Designing a minibinder against an exosome protein from Thermoplasmata

Let's begin with a phenylalanine. It lies on a strand near the start of our target, an exosome protein from Thermoplasmata, and presents its aromatic ring in a site bordered by loops and charged side chains. Every structure and binding outcome here is a prediction from modeled complexes, with nothing measured.

Here is the target: MKLIHNIIVSIFEKKPDNLDIIYDILHYLLPVDFDKEKIDLSHEEVDGLTGDKIHIIKLKTTKNKHNNLLLSNVFNNLSMEDKKLIMEQRESRLNSEGYFFLRLDKDNLFRKKFVLTDGGNCFHFKIKLAAYPATQEQFMNVLERLFIEMGCSLEK

And here is our 65-residue starting binder: MEELLELLEDKLLDMAFSNPGTDPKKIFKEVIKFVKEIDPDAAEEVEKFIKIVAKIRRESREYYR

Predicted starting complex, target first:
């Protein structure tokens, strides 16, 4: 049964030299041929306050196999302490629309170290849970099943 | 001015994806007011940038902790 409708991973970058690093990390998280698998990868630019461009990169996955692979790679690489923190904070990380959020520190992830953060210098993960009916109770039930599938157990 | 704008840009970008502690509207207003006293043309650009940040932040909302 599908537990995730889609995942959007979003990153801001001001340094164009770091763009290749960002793309390498996205392929590390989702190790498939993006063109062959038709992965939605976008690159937008906005003007900064000093005239420089700010790059916005977004990776969107919608198929169950890609959603599961991406999220399992994240959870398999997180420390046990950060996994426990995510589970403890599950109510605050789930909004009323069924989106579940987490953030990985960008500087650490450039070094392939997965560190949970609350800061905005991050790889931002927005995860749409697949619940029927679409109620807060069912969103939480789906999230708890997702934790179990990721090898996490909820302790009281 | 340019150094101030670089610092503001970094702070505002951080606010786009950070876990929010409080409603940012008061902070945005204070930033615009502060810049306007120094350089009204720069304040217009700061306000435009803040609108972009606010839009991204609304799409990334989770409950406050």
């Amino acid at each position: 049964m599908k537990l995730i409708h889609n995942i959007i991973v979003s990153i801001f970058e001001k340094k164009p030299d770091n763009l290749d690093i960002i793309y390498d990390i996205l392929h590390y998280l989702l190790p498939v041929d993006f063109d062959k698998e038709k992965i939605d990868l976008s690159h937008e630019e906005v003007d900064g306050l000093t005239g420089d461009k700010i790059h916005i990169i977004k990776l969107k996955t919608t198929k169950n196999k890609h959603n599961n692979l991406l999220l399992s790679n994240v959870f398999n690489n997180l420390s046990m302490e950060d996994k426990k923190l995510i589970m403890e904070q599950r109510e605050s990380r789930l909004n009323s629309e069924g989106y579940f959020f987490l953030r990985l520190d960008k500087d650490n992830l450039f070094r392939k170290k997965f560190v949970l953060t609350d800061g905005g210098n991050c790889f931002h993960f927005k995860i749409k849970l697949a619940a029927y009916p679409a109620t807060q109770e069912q969103f939480m039930n789906v999230l708890e099943r997702l934790f179990i599938e990721m090898g996490c157990s909820l302790e009281k | 001015m340019e150094e101030l704008l670089e610092l503001l840009e970094d702070k505002l970008l951080d606010m786009a994806f950070s876990n929010p502690g409080t409603d940012p509207k008061k902070i945005f207003k204070e930033v615009i007011k502060f810049v306007k006293e120094i350089d009204p043309d720069a304040a217009e650009e700061v306000e435009k940038f803040i609108k972009i940040v606010a839009k991204i932040r609304r799409e990334s909302r989770e409950y406050y902790r």

That phenylalanine is the target's F12. The binder lays its first helix across it, while its third helix and tail reach the surfaces on either side. Each round alters the working design, meaning the best binder so far, and is judged against it.

Round 1. We are evaluating E6A with S18A, and the resulting binder is predicted to hold about as tightly as the starting design. Binder E6, in the first helix, only grazes target K14 and T50, and alanine still grazes T50. At loop position 18, alanine rests against target G119 just as serine does. Neither polar group seems to contribute much, and we keep the original.

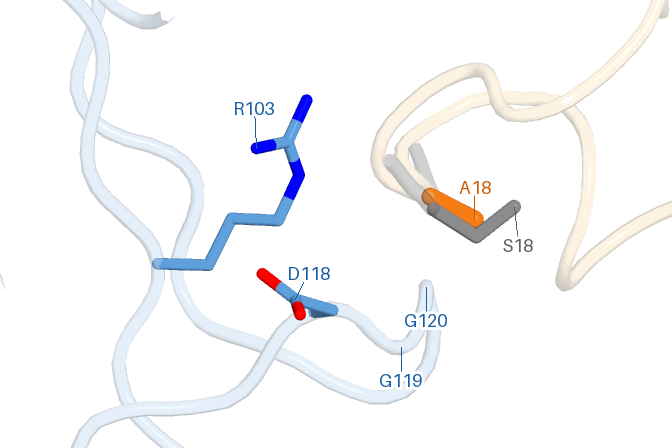
S18A near target R103, D118 and G119, with the old side chain gray, the new one orange and the target's residues blue. Each close-up shows one of several predicted models, with close polar atoms joined by dashes; the text counts only contacts that most of the models share.

Round 2. With E9N, predicted affinity falls below that of the working design. Binder E9, in the first helix, forms a salt bridge with target K14 and lies along G48, L49 and I54. Asparagine keeps its contact with target L49, including a hydrogen bond to that backbone, but loses the rest. It probably lacks both the reach and the charge, so E9 stays.

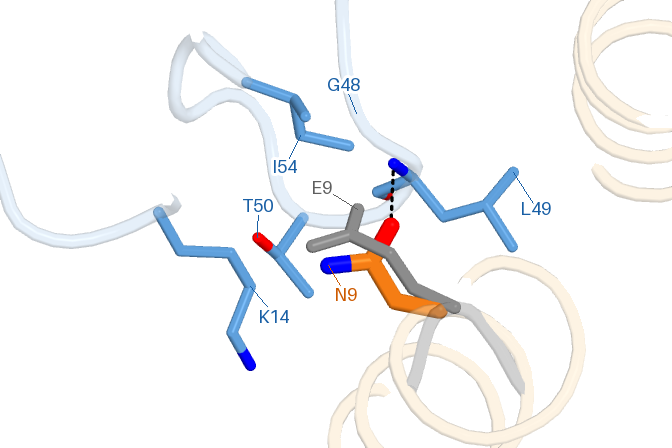
E9N with target K14, G48, L49 and I54.

Round 3. For L13F with I56A, we compute much weaker binding. Binder L13 nestles among target F12, K14 and I54, while binder I56, in the third helix, only brushes the target. The variant cannot be placed reliably, so we have no new contacts to read. A ring may crowd the space that leucine fills, but we cannot separate the substitutions, and both are dropped.

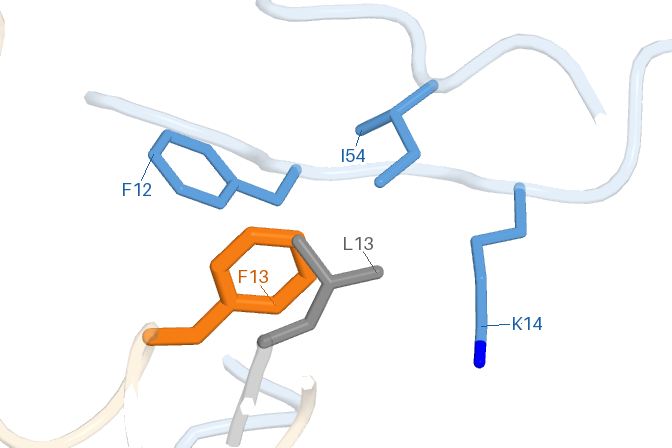
L13F with target F12, K14 and I54.

Round 4. The thing to know about S60N is that it strengthens the predicted interaction. In the binder's tail, serine touches target H124, and the larger asparagine reaches F101 as well. Further along, binder R65 now hydrogen-bonds to target S92 and leans on R93. Better seating of the tail may explain the gain, and this becomes our working design.

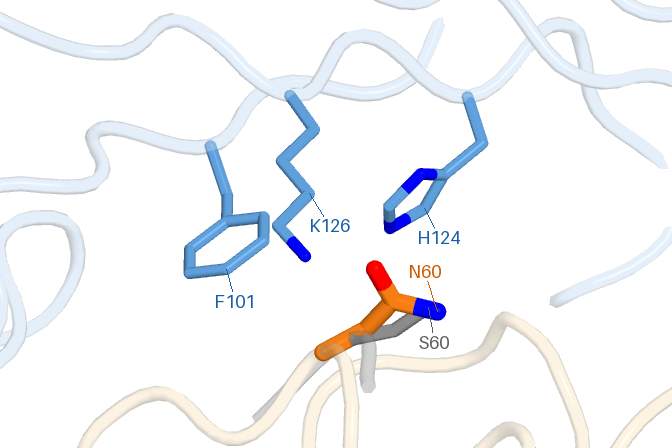
S60N with target F101, H124 and K126.

Round 5. Now F17G and E62D are under evaluation, and they give a looser binder in the model. Binder F17, at the end of the first helix, covers target S10, F12, G120 and H124. Glycine retains only the backbone hydrogen bond to target R103. In the tail, D62 preserves glutamate's salt bridge to R103 and its contact with F101. The missing ring is the likelier cause, though the pairing leaves that open, and we keep neither.

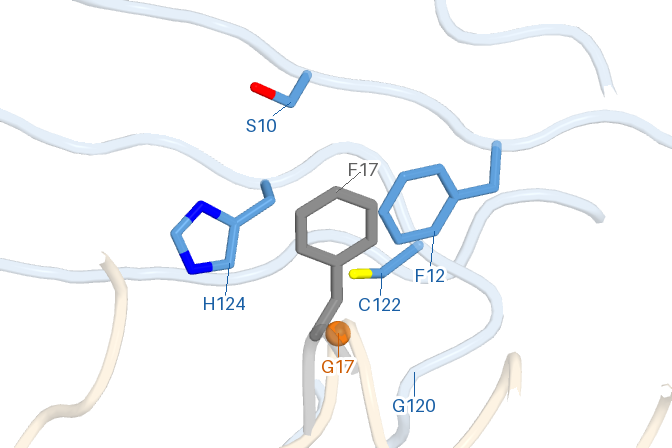
F17G with target S10, F12, G120 and H124.

Round 6. With L5M and F49L, predicted affinity improves. Binder position 5 skims target L49 and T50 before and after. In the third helix, the binder's new L49 still meets the target's L49 but gives up target I54. Meanwhile, binder L8 gains contact with target L49, and binder A16 and I56 with target F12. Perhaps the helices settle more snugly, but neither substitution can claim the credit alone. Both go forward.

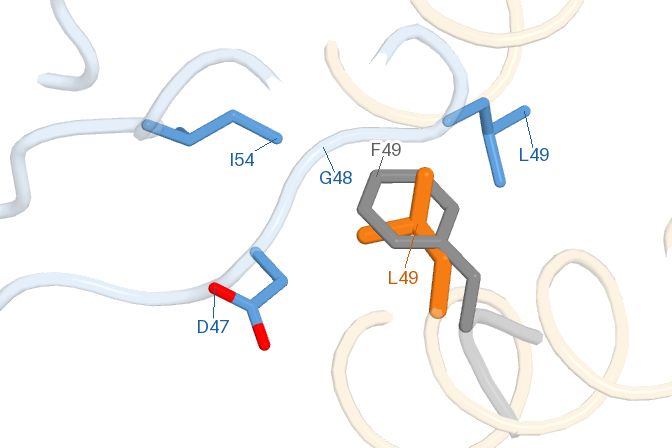
F49L in the binder, with the target's G48, L49 and I54.

Round 7. The computed result for F17Q is weaker binding. Glutamine keeps the contacts with target F12 and H124, reaches G120 and C122, and hydrogen-bonds to the backbone of S10. So a longer set of contacts need not mean a better design. A flexible polar amide is presumably a poor replacement for a flat, nonpolar ring here, and F17 remains.

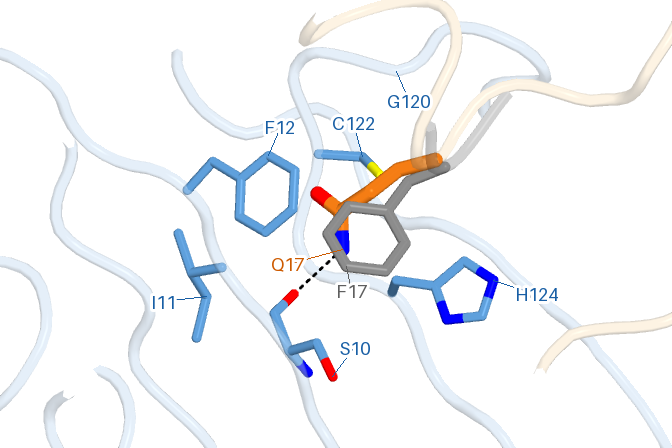
F17Q with target S10, F12, C122 and H124.

Round 8. What we learn about F17L is that it weakens the modeled interaction. Leucine touches target F12, C122 and H124, but loses S10. Being hydrophobic is apparently not enough. Taken with glycine and glutamine, this suggests that the breadth and shape of the ring matter, and we retain it.

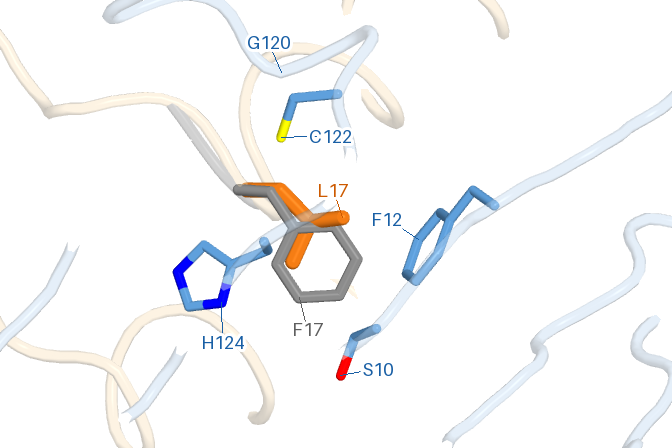
F17L with target S10, F12, C122 and H124.

Round 9. Next we evaluate E9M with E62L, and the binder is predicted to be far looser. These binder glutamates pair with target K14 and R103, respectively, and neither replacement can form a salt bridge. No dependable complex emerges. Losing both charge pairs is a plausible cause, although we cannot divide the blame, and both glutamates stay.

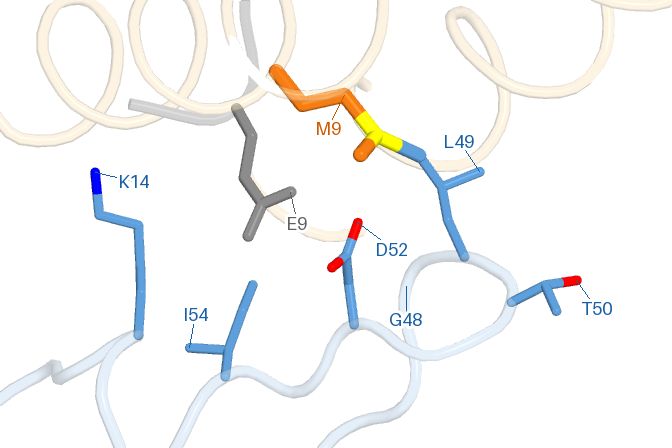
E9M with target K14, G48, L49 and I54.

Round 10. With M15L, expected affinity rises above that of the working design. Neither side chain makes lasting contact with the target from this first-helix position. Elsewhere, binder R65 gains a hydrogen bond to target Q89, while binder E62 comes near the similarly charged target D118. These contacts do not clearly explain the gain, which might arise within the binder's own fold. We carry L15 forward.

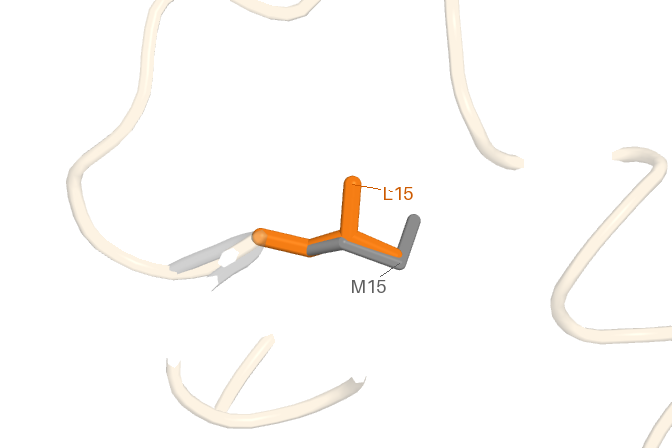
M15L, with no target residue close enough to draw.

Round 11. For L49K with R65M, the computation gives much weaker binding. The binder's terminal R65 hydrogen-bonds to target Q89 and S92 and forms a salt bridge with D118, despite positive neighbors in R93 and R103. Methionine holds none of these contacts. Binder K49 stays against target L49 and bonds to the backbone of D47, but brings charge to a nonpolar patch. Either change could be costly, and both are set aside.

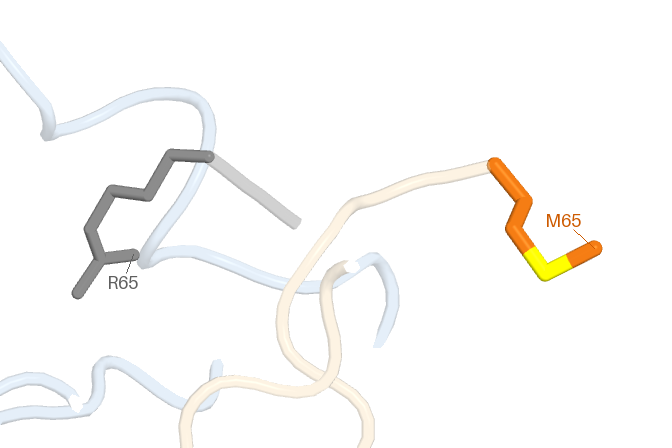
R65M, with the old binder laid onto the new pose and no target residue close enough to draw.

Round 12. The point about S18A, now on its own, is that it leaves the predicted interaction essentially unchanged. Alanine again takes serine's place against target G119, so the hydroxyl appears dispensable. The working design keeps serine.

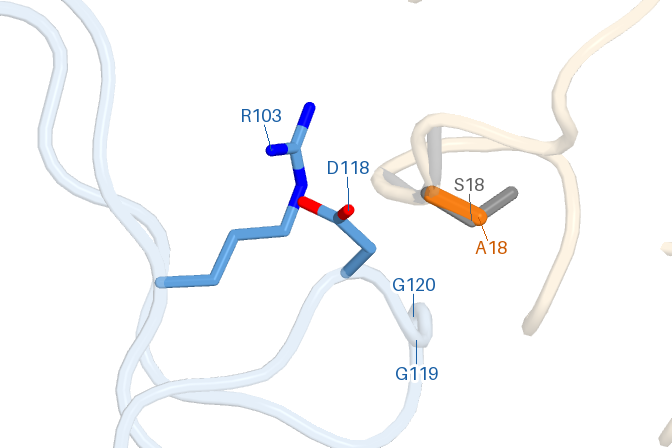
S18A with target R103, D118, G119 and G120.

Round 13. Here we evaluate N19G with Y63P, and the model gives a looser binder. In the binder's loop, G19 keeps the backbone hydrogen bond to target D118 but loses asparagine's packing against it. Binder Y63 lies along target S92, L94 and N95 and hydrogen-bonds to the backbones of S92 and S96. Proline touches N95 and F101 but makes neither bond. Both losses could matter, and we adopt neither substitution.

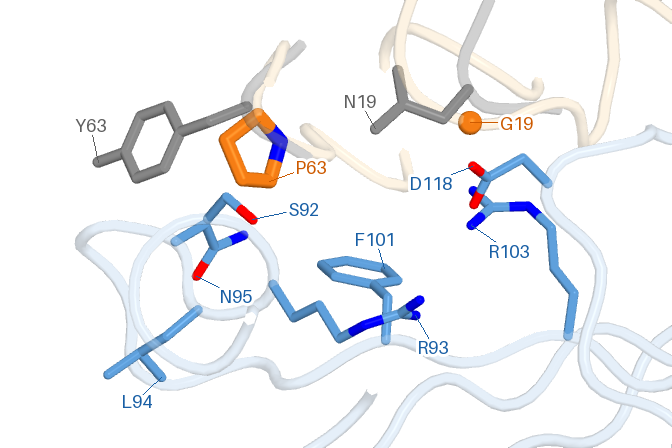
Y63P and N19G with target S92, L94, N95 and D118.

Round 14. With E2R and I52L, predicted affinity diminishes. Binder position 2 still meets target T50 despite the charge reversal, and position 52, in the third helix, still meets target V46. Binder R65 loses its hydrogen bond to target Q89, but the local contacts offer no clear explanation. We discard the pair.

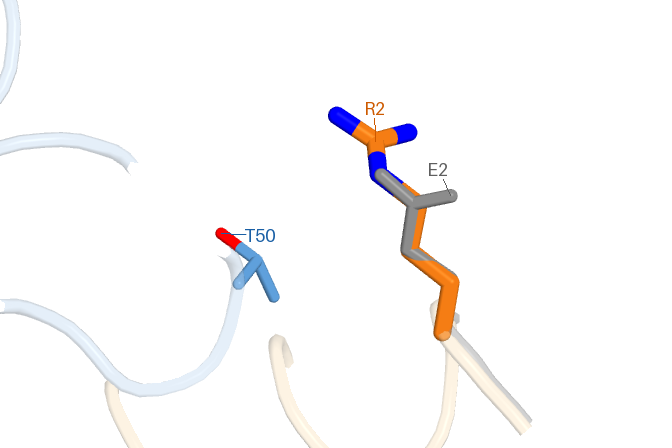
E2R beside target T50.

Round 15. For N19G alone, we compute weaker binding. The backbone bond to target D118 survives, but the side-chain packing goes, as does binder S18's contact with target G119. Glycine may leave this loop too flexible. That could also account for round 13, so the cost of Y63P remains unknown. N19 stays.

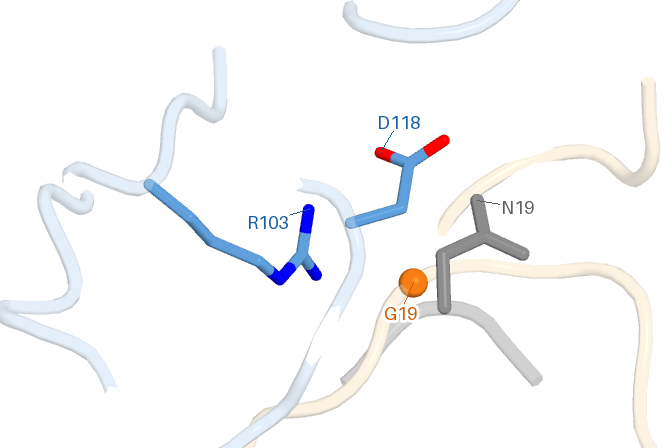
N19G with target R103 and D118.

Round 16. The thing to know about L12N with E62F is that the pair greatly weakens the predicted interaction. Binder L12 has no persistent target contact, so a polar replacement might disturb the binder's own packing. Phenylalanine at binder position 62 cannot replace glutamate's salt bridge to target R103. With no trustworthy placement to inspect, these remain guesses, and we keep neither.

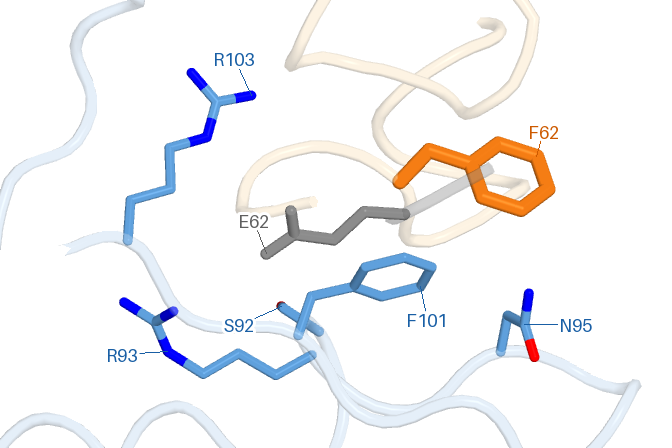
E62F with target R93, F101 and R103.

Round 17. We are evaluating A43L, and the resulting binder is predicted to be about as tight as the working design. This third-helix position makes no sustained target contact with either side chain. The added bulk seems tolerated but brings no evident benefit, so alanine remains.

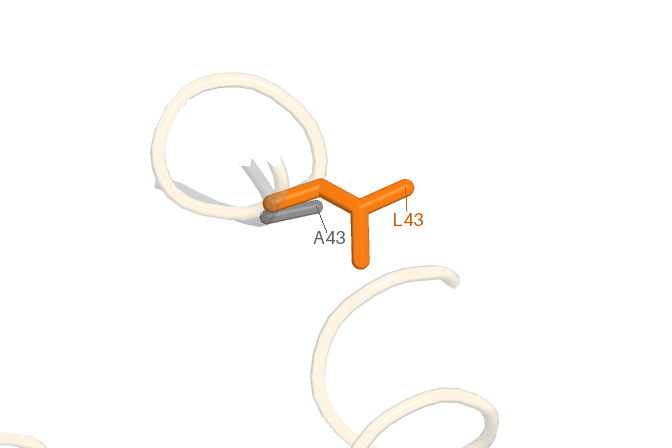
A43L, with no target residue close enough to draw.

Our best design overall is therefore the one from round 10. It carries L5M, M15L, F49L and S60N, has a confidently modeled interface, and is predicted to bind far better than the start.

Here is its sequence: MEELMELLEDKLLDLAFSNPGTDPKKIFKEVIKFVKEIDPDAAEEVEKLIKIVAKIRRENREYYR

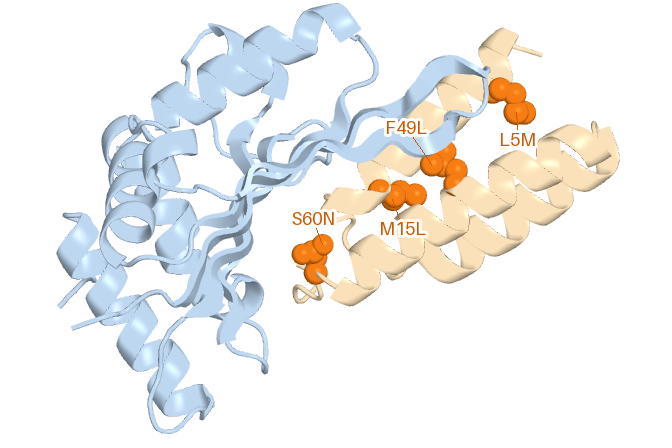
The final complex, with the target pale blue, the binder pale orange and the side chains that differ from the start as orange spheres.

So what does this target want? The predictions favor a nonpolar center over target F12, with an aromatic ring at binder position 17, flanked by L13, A16 and I56. They favor a long acidic side chain at binder position 9 for target K14, asparagine over glycine at 19 against target D118, and asparagine over serine at 60 against target F101 and H124. Leucine is preferred at binder position 15, although it makes no steady contact with the target.

Less certainly, because the evidence comes from paired substitutions, they favor leucine at binder position 49 against target L49, an acid at 62 for target R103, and arginine at 65 for target Q89, S92 and D118. They argue against replacing the ring at 17 with a smaller or polar group, stripping out the salt bridges, or putting glycine at 19.